# Mutating a minibinder against protein-L-isoaspartate O-methyltransferase

The target is a gammaproteobacterial protein-L-isoaspartate O-methyltransferase, an enzyme that helps repair damaged proteins. Its site for this 69-residue minibinder spans helices, strands and loops.

Target sequence: MKDPATRLIEQIRLDFEATADTTGLQSLAPEVEAALTRVPRHHFVPARQQSQAWDNTALPIGHQQTISQPFVVALMTQLLNLSPKARVLEVGTGCGYQTAILAELAREVFTIEVIPELAESARERLRTLGYDNVHTRVGDGHAGWPEEAPFDAIIVTAGAPRIPASLEEQLRPNGRMVIPVNSDWQSQDLVVATRNESGELDCQRVLAVRFVPLVGKKS

Starting binder sequence: MKELEFLKGKSFVNVNYADKDDEAAGSVYLKVPDDATLKEVDKIVDKWLKENDAKGYGQVLVPNVKEDE

This is the structural model for those sequences.
């Protein structure tokens, strides 16, 4: 009988294959797969959701928040193209699951959460799990973390009408940003932005996404 | 896994959902027409959610879906 992490990895591999023509990523990278296996996703999920902790789906975690679908976590992580020496900014710590995945792959992770209770809970969880290369802050993610800039990579977990100028300024030359950007009032594009040799930001739409409210307003 | 094998080369939307009490969650892959607009995809998703008494947490759209004009 395969363990839950192995089954999840198999599902994510199929998701990568099914999306390869759109994303340009032909397969799940071995280092991202290893991170997904090592990070104990069930520690980021409330007791009532434990039976589904390793399902390839977003799960509600209270306070109108979710833990992201493992495929989305894997995809956004791989799009960052992290090296083990990378310094990464994450905007939107949430429960800390994406943060832990980044911490397995990068030298340092700087993560910002606007909600103090979520930030403190994630900080303690990450410390207890031994991720001592993670630095947390309560604050406005739009402003970034200029004291620690520049960053090799920036990941944003909440949609924005445009790429914030502060985050663009804090991205290292040849650095990558992965961010969901509103394309109009009805859709979001998952964008990979790379700072080119001239210092300008080259953007590529990767997937169309739609993040819907946690409540059932559409019924 | 079988669902993804049938979806190779097709347009689809992957919907993450939960029941109204946030007790059971899941993920579903819905085939969509290759020439569907984003509005048409949304209608497909909304219909499925209503029929299953569920709410959505997010969705991922995969190729050949045209953007709304």
């Amino acid at each position: 009988m395969k363990d839950p992490a192995t089954r999840l990895i198999e599902q994510i591999r199929l998701d990568f294959e099914a999306t390869a023509d759109t994303t340009g990523l032909q397969s799940l990278a071995p280092e991202v797969e290893a991170a997904l296996t090592r990070v104990p996703r069930h520690h980021f999920v409330p007791a009532r959701q434990q039976s589904q902790a390793w399902d390839n789906t977003a799960l509600p975690i209270g306070h109108q928040q979710t833990i992201s679908q493992p495929f989305v976590v894997a995809l956004m992580t791989q799009l960052l193209n992290l090296s083990p020496k990378a310094r990464v900014l994450e905007v939107g710590t949430g429960c800390g699951y994406q943060t832990a995945i980044l911490a397995e792959l990068a030298r340092e992770v700087f993560t910002i959460e606007v909600i103090p209770e979520l930030a403190e809970s994630a900080r303690e969880r990450l410390r207890t799990l031994g991720y001592d290369n993670v630095h947390t802050r309560v604050g406005d993610g739009h402003a970034g973390w200029p004291e620690e800039a520049p960053f090799d990579a920036i990941i944003v977990t909440a949609g924005a009408p445009r790429i914030p100028a502060s985050l663009e300024e804090q991205l290292r030359p040849n650095g990558r940003m992965v961010i969901p950007v509103n394309s109009d009032w009805q859709s979001q594009d998952l964008v990979v932005a790379t700072r080119n040799e001239s210092g300008e930001l080259d953007c590529q739409r990767v997937l169309a996404v739609r993040f819907v409210p946690l409540v059932g307003k559409k019924s | 896994m079988k669902e993804l094998e049938f979806l190779k080369g097709k347009s689809f939307v992957n919907v993450n959902y939960a029941d109204k009490d946030d007790e059971a969650a899941g993920s579903v892959y819905l085939k969509v027409p290759d020439d569907a607009t984003l509005k048409e995809v949304d209608k497909i998703v909304d219909k499925w959610l209503k029929e299953n008494d569920a709410k959505g947490y997010g969705q991922v759209l995969v190729p050949n879906v045209k953007e709304d004009e």

All structures are computed, and the binding changes estimated from them have not been tested by experiment. Each design mutates the template, the best binder so far. Target residues are labelled as such, and all others belong to the binder.

## L4M and Y57W

Is this design predicted to be a stronger binder, a weaker binder, or unchanged?

Prediction: Essentially unchanged, so the template stays. In helix 1, methionine rests against target L14 as leucine does. In strand 3, the larger W57 keeps tyrosine's contacts and adds target A58 and L59, without evident benefit.

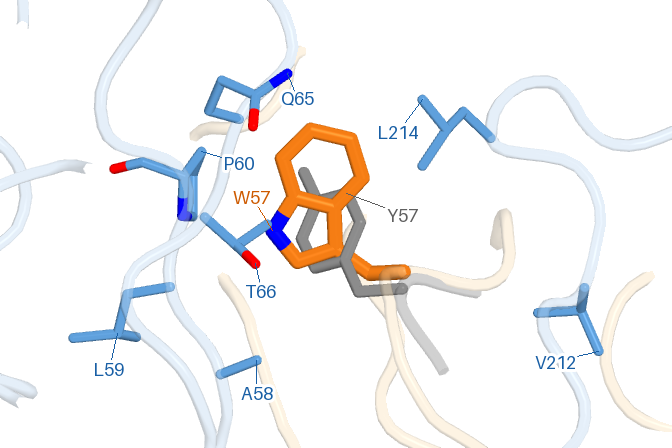
Y57W near target A58, L59, P60 and T66, with the old side chain gray, the new one orange and target residues blue. Only one of the repeated predictions is pictured each time, with dashes for its possible hydrogen bonds; the text goes by what most predictions agree on, which may be fewer bonds.

## N14T and G26L

Are these mutations expected to increase affinity?

Prediction: No, a large decrease is expected, and the template stays. N14 in strand 1 originally hydrogen-bonds to target Q69, and the G26 backbone in strand 2 to target T57. The mutant cannot be placed reliably, so poor reach by threonine or crowding by leucine is only a guess.

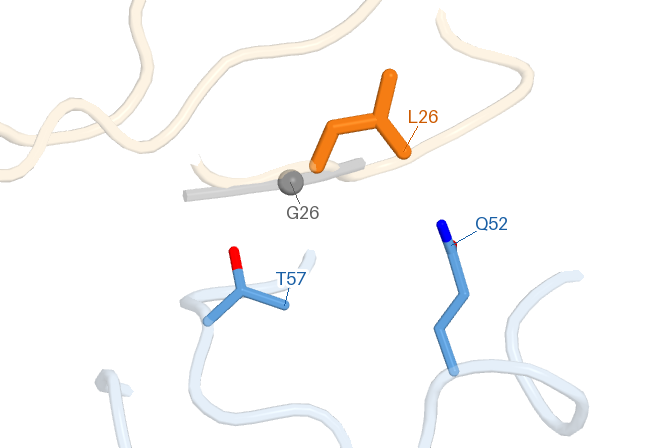
G26L near target Q52 and T57.

## D22G, S27A, G58L and E67K

Does this set improve predicted binding?

Prediction: No, it makes binding far worse and is dropped. In the template, D22 contacts target Q49 and P60, S27 meets target T57, G58 makes little contact, and E67 forms a salt bridge with target R205. No dependable binding arrangement emerges for the mutant, leaving the cause open.

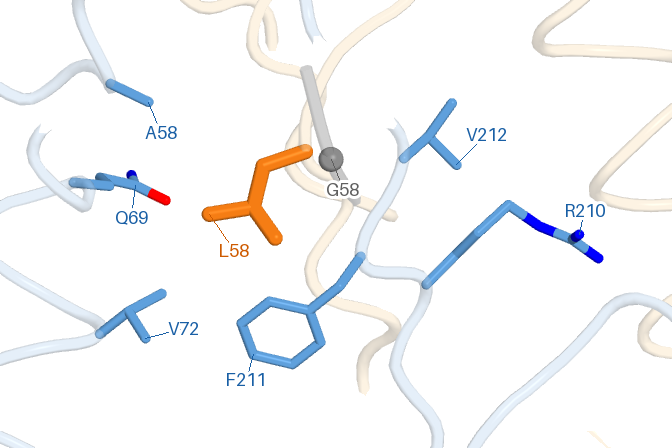
G58L near target A58, R210, F211 and V212.

## D42N and L61I

Is modelled binding lower or higher after these mutations?

Prediction: Higher, and this design becomes the template. In helix 2, N42 trades a salt bridge with target R210 for hydrogen bonds to target S187 and the target W185 backbone. Binder D46 takes over the bridge, so the neutral amide may add bonds at little cost. I61 keeps leucine's contacts with target A208, though neither mutation is tested alone.

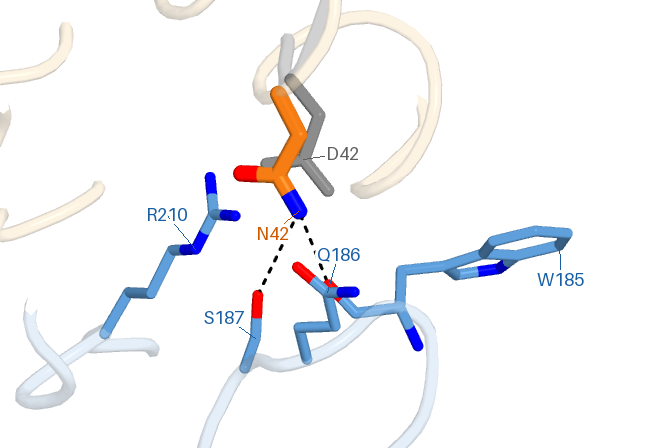
D42N near target W185, S187 and R210.

## D22E, V32I and G56A

How does this set change predicted affinity?

Prediction: It probably leaves it unchanged, and the template stays. Loop residue E22 gains a backbone hydrogen bond to target R48 as D21 loses one, possibly an even trade. D46 also loses its salt bridge. Neither I32 nor A56 touches the target steadily.

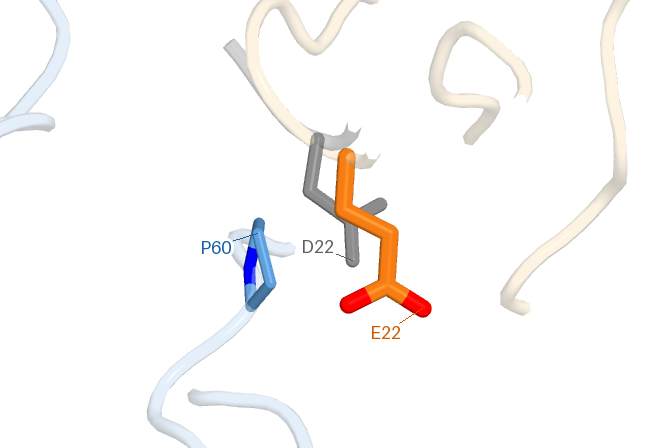
D22E near target P60.

## A24G and D46T

Where does this design belong in the predictions: stronger binder, weaker binder, or no change?

Prediction: Weaker binder, so it is dropped. Loop position 24 only grazes target Q52 either way. Neutral T46 cannot keep the salt bridge to target R210, a plausible cause, and N42 loses its bond to target W185.

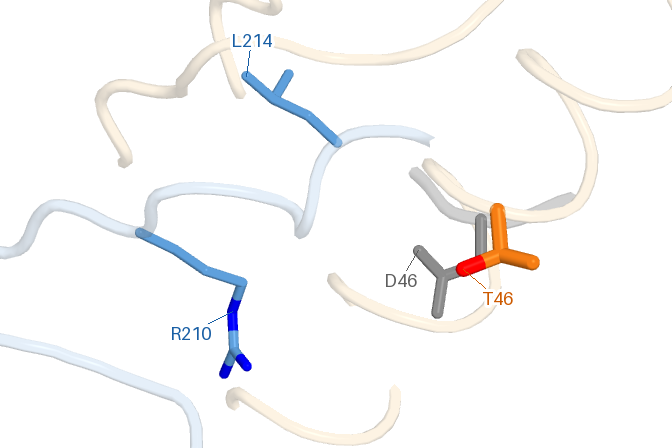
D46T near target R210 and L214.

## K20Q, L38K, Y57W and M62 in place of V62 (V62M)

Is this set expected to increase affinity?

Prediction: Yes, an increase is expected, and all four mutations enter the template. In helix 2, K38 replaces a loosely engaged leucine and pairs with the negative charge of target D189. In strand 3, position 62 leaves target T19 to lie along target A208, V209 and R210. It takes the backbone bond to target A208 previously made by position 61, suggesting a shift in strand pairing.

Q20 stays out of contact, while W57 keeps target T66 but loses target A58 and P60. Positions 38 and 62 therefore seem the likelier contributors, though neither is isolated.

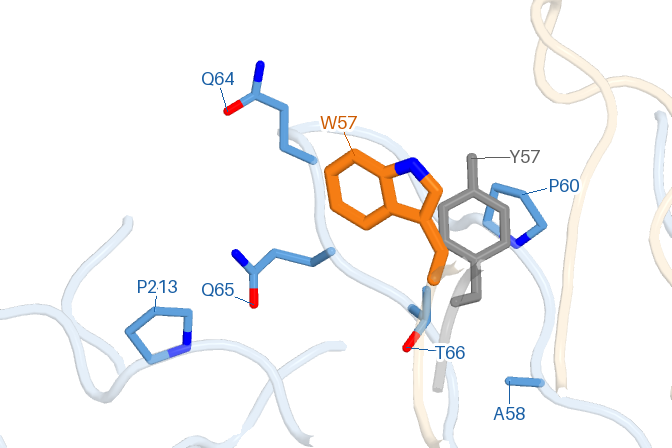
Y57W near target A58, P60 and T66.

## V41A and G58L

Does this pair improve modelled binding?

Prediction: Yes, and both carry forward. Position 41 has no steady target contact before or after. Where glycine offers no side chain, L58 nestles against target A58, L59 and P60, plausibly burying nonpolar surface. Its earlier poor showing may reflect the accompanying mutations or the older template.

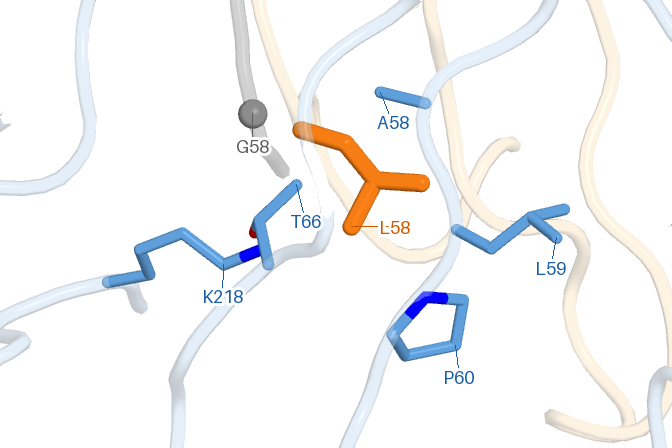
G58L near target A58, L59 and P60.

## E3R, N42T, Q59R and V65W

Is computed binding lower or higher after these mutations?

Prediction: Much lower, and the template stays. T42 loses asparagine's hydrogen bonds to target S187 and R210. R59 keeps glutamine's packing but swaps a bond to the target Q69 backbone for one to target T66. These polar changes may outweigh W65's new packing against target R205, L207 and A208. Position 3 remains out of contact.

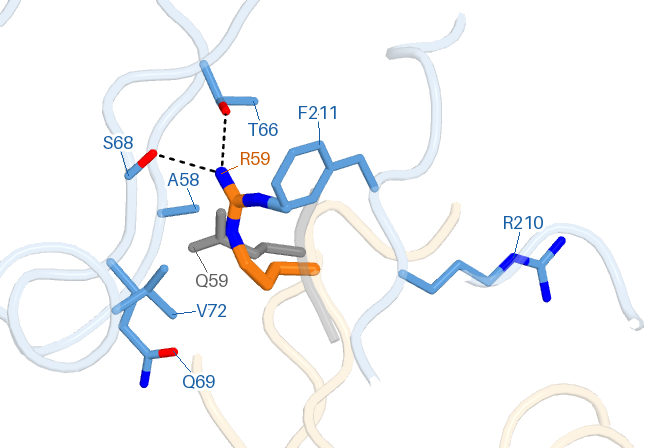
Q59R near target T66, S68, Q69 and F211.

## I61A and P63A

How does this pair change expected affinity?

Prediction: Probably very little, and the template stays. The small alanines loosen strand 3's contacts, at position 61 with target V72 and L207, and at position 63 with target T19 and T22. Contacts elsewhere come and go without clearly explaining this tolerance.

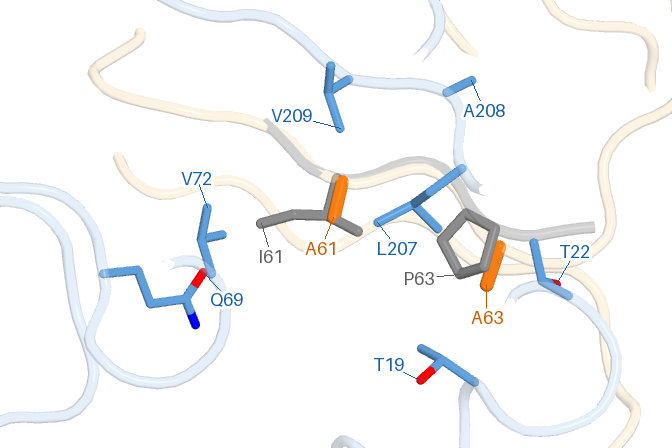
I61A and P63A near target T19, T22, V72 and L207.

## N14E and N16F

Does the model sort this design as stronger, weaker or unchanged in binding?

Prediction: Weaker, so it is dropped. Both strand 1 asparagines hydrogen-bond to target Q69, and N16 also bonds to the target A58 backbone. E14 hardly reaches target Q69, while F16 packs there with a ring that cannot make those bonds. The patch appears to favor small amides.

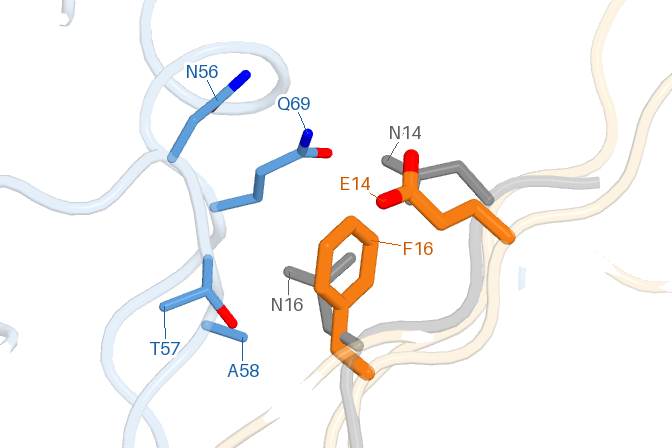
N16F and N14E near target T57, A58 and Q69.

## N16E, A24V, I61H and E67Q

Is an affinity increase expected from this set?

Prediction: No, a large decrease is expected, and the template stays. The mutations put a charge where N16 bonds to target A58 and Q69, enlarge the peripheral A24, make nonpolar position 61 polar, and remove the charge paired with target R205. The mutant's placement is too uncertain to show which matters.

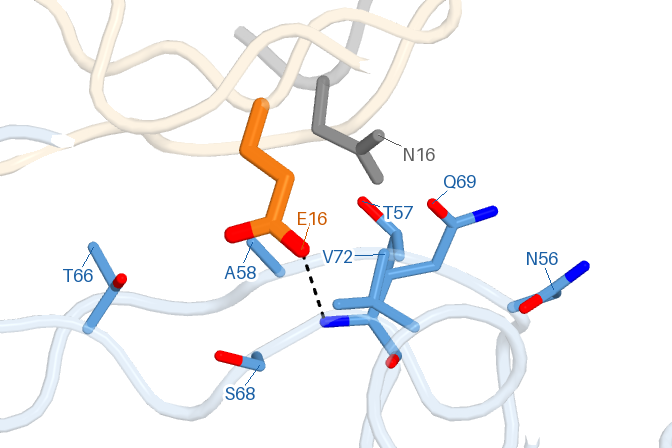
N16E near target T57, A58 and Q69.

## N16L, K38E and V60A

Do these mutations improve predicted binding?

Prediction: No, they make it far worse and are dropped. L16 keeps packing but loses asparagine's hydrogen bonds. E38 gains bonds to target S183, S187 and R205, yet sits near the like charge of target D189. A60 retains its backbone bond to target R210 but loses the packing. Any of these costs could contribute.

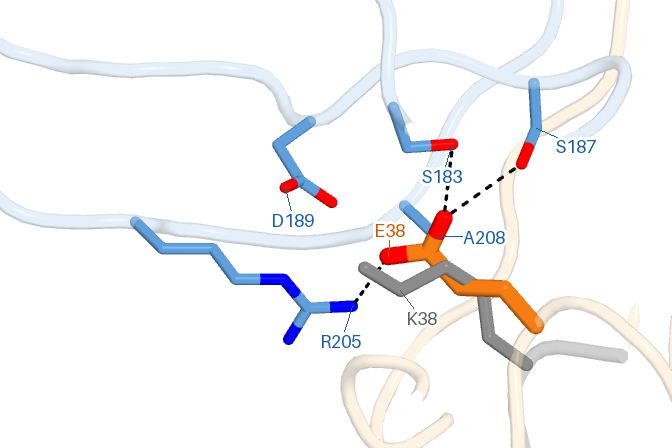
K38E near target S183, S187, D189 and R205.

## K2S, F6K and P63V

Is modelled binding lower or higher with this set?

Prediction: Higher, and this design becomes the template. S2 just brushes target L14, K6 makes no steady contact, and V63 keeps target T19 while losing target T22. These contacts do not explain the gain. Helix 1 may settle better, since L4 and nearby K8 now meet target A18, and E5 meets target L14.

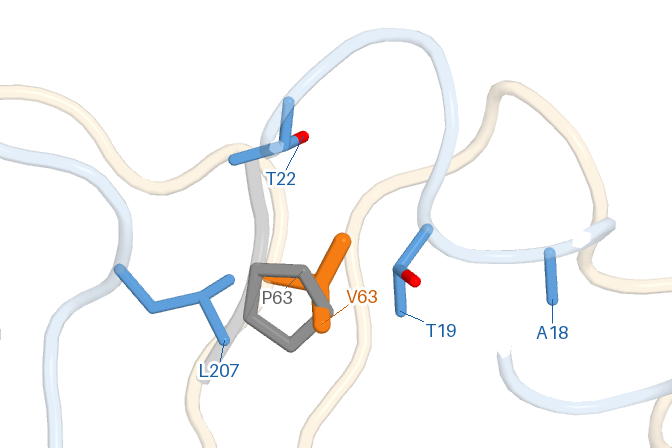
P63V near target A18, T19 and T22.

## A25Y, D46W, M62Y and D68V

How do these mutations change computed affinity?

Prediction: They probably lower it greatly, and the template stays. Y25 adds packing against target Q49, L59 and P60, and Y62 against target R210. However, W46 loses the salt bridge to target R210, and V68 the hydrogen bond to target W185. Extra packing apparently fails to repay the polar losses.

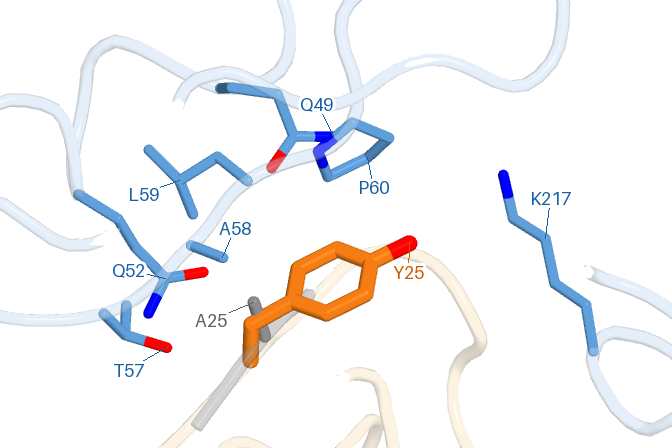
A25Y near target Q49, Q52, L59 and P60.

## A24T and N64G

Is the predicted result a stronger binder, a weaker binder, or no change?

Prediction: No appreciable change, so the template stays. T24 remains at the fringe near target Q52, and G64 still hydrogen-bonds to target T22, using its backbone. Neither original loop side chain seems essential.

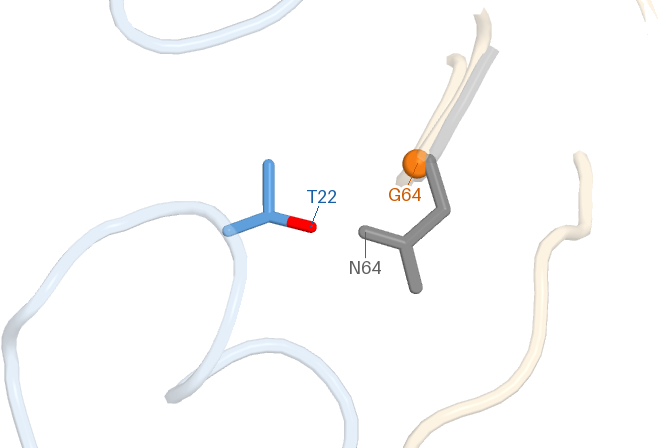
N64G near target T22.

## What the target wants from a binder

The best design carries K2S, F6K, K20Q, L38K, V41A, D42N, Y57W, G58L, L61I, V62M and P63V. It is predicted to bind far better than the starting binder, with a confidently modelled interface.

Final sequence: MSELEKLKGKSFVNVNYADQDDEAAGSVYLKVPDDATKKEANKIVDKWLKENDAKGWLQVIMVNVKEDE

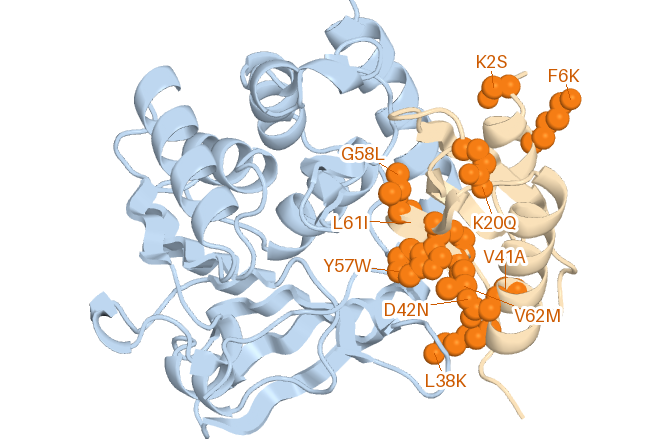
The whole final complex, with the target pale blue, the binder pale orange and mutated side chains as orange spheres.

The predictions favor a binder strand whose backbone pairs with target R210 and A208 through positions 60 and 62. Around that pairing, they favor nonpolar leucine at 58 against target A58, L59 and P60, and glutamine at 59 bonding to target S68 and Q69. Positions 61 and 63 tolerate smaller side chains.

The favored polar contacts are asparagines at 14 and 16 for target Q69, a positive charge at 38 for target D189, an amide at 42 for target S187, and an acid at 46 for target R210. Every design that replaces one of these residues fares worse, although always alongside other mutations. The predictions thus argue against reversing these charges or trading these hydrogen bonds for bulk.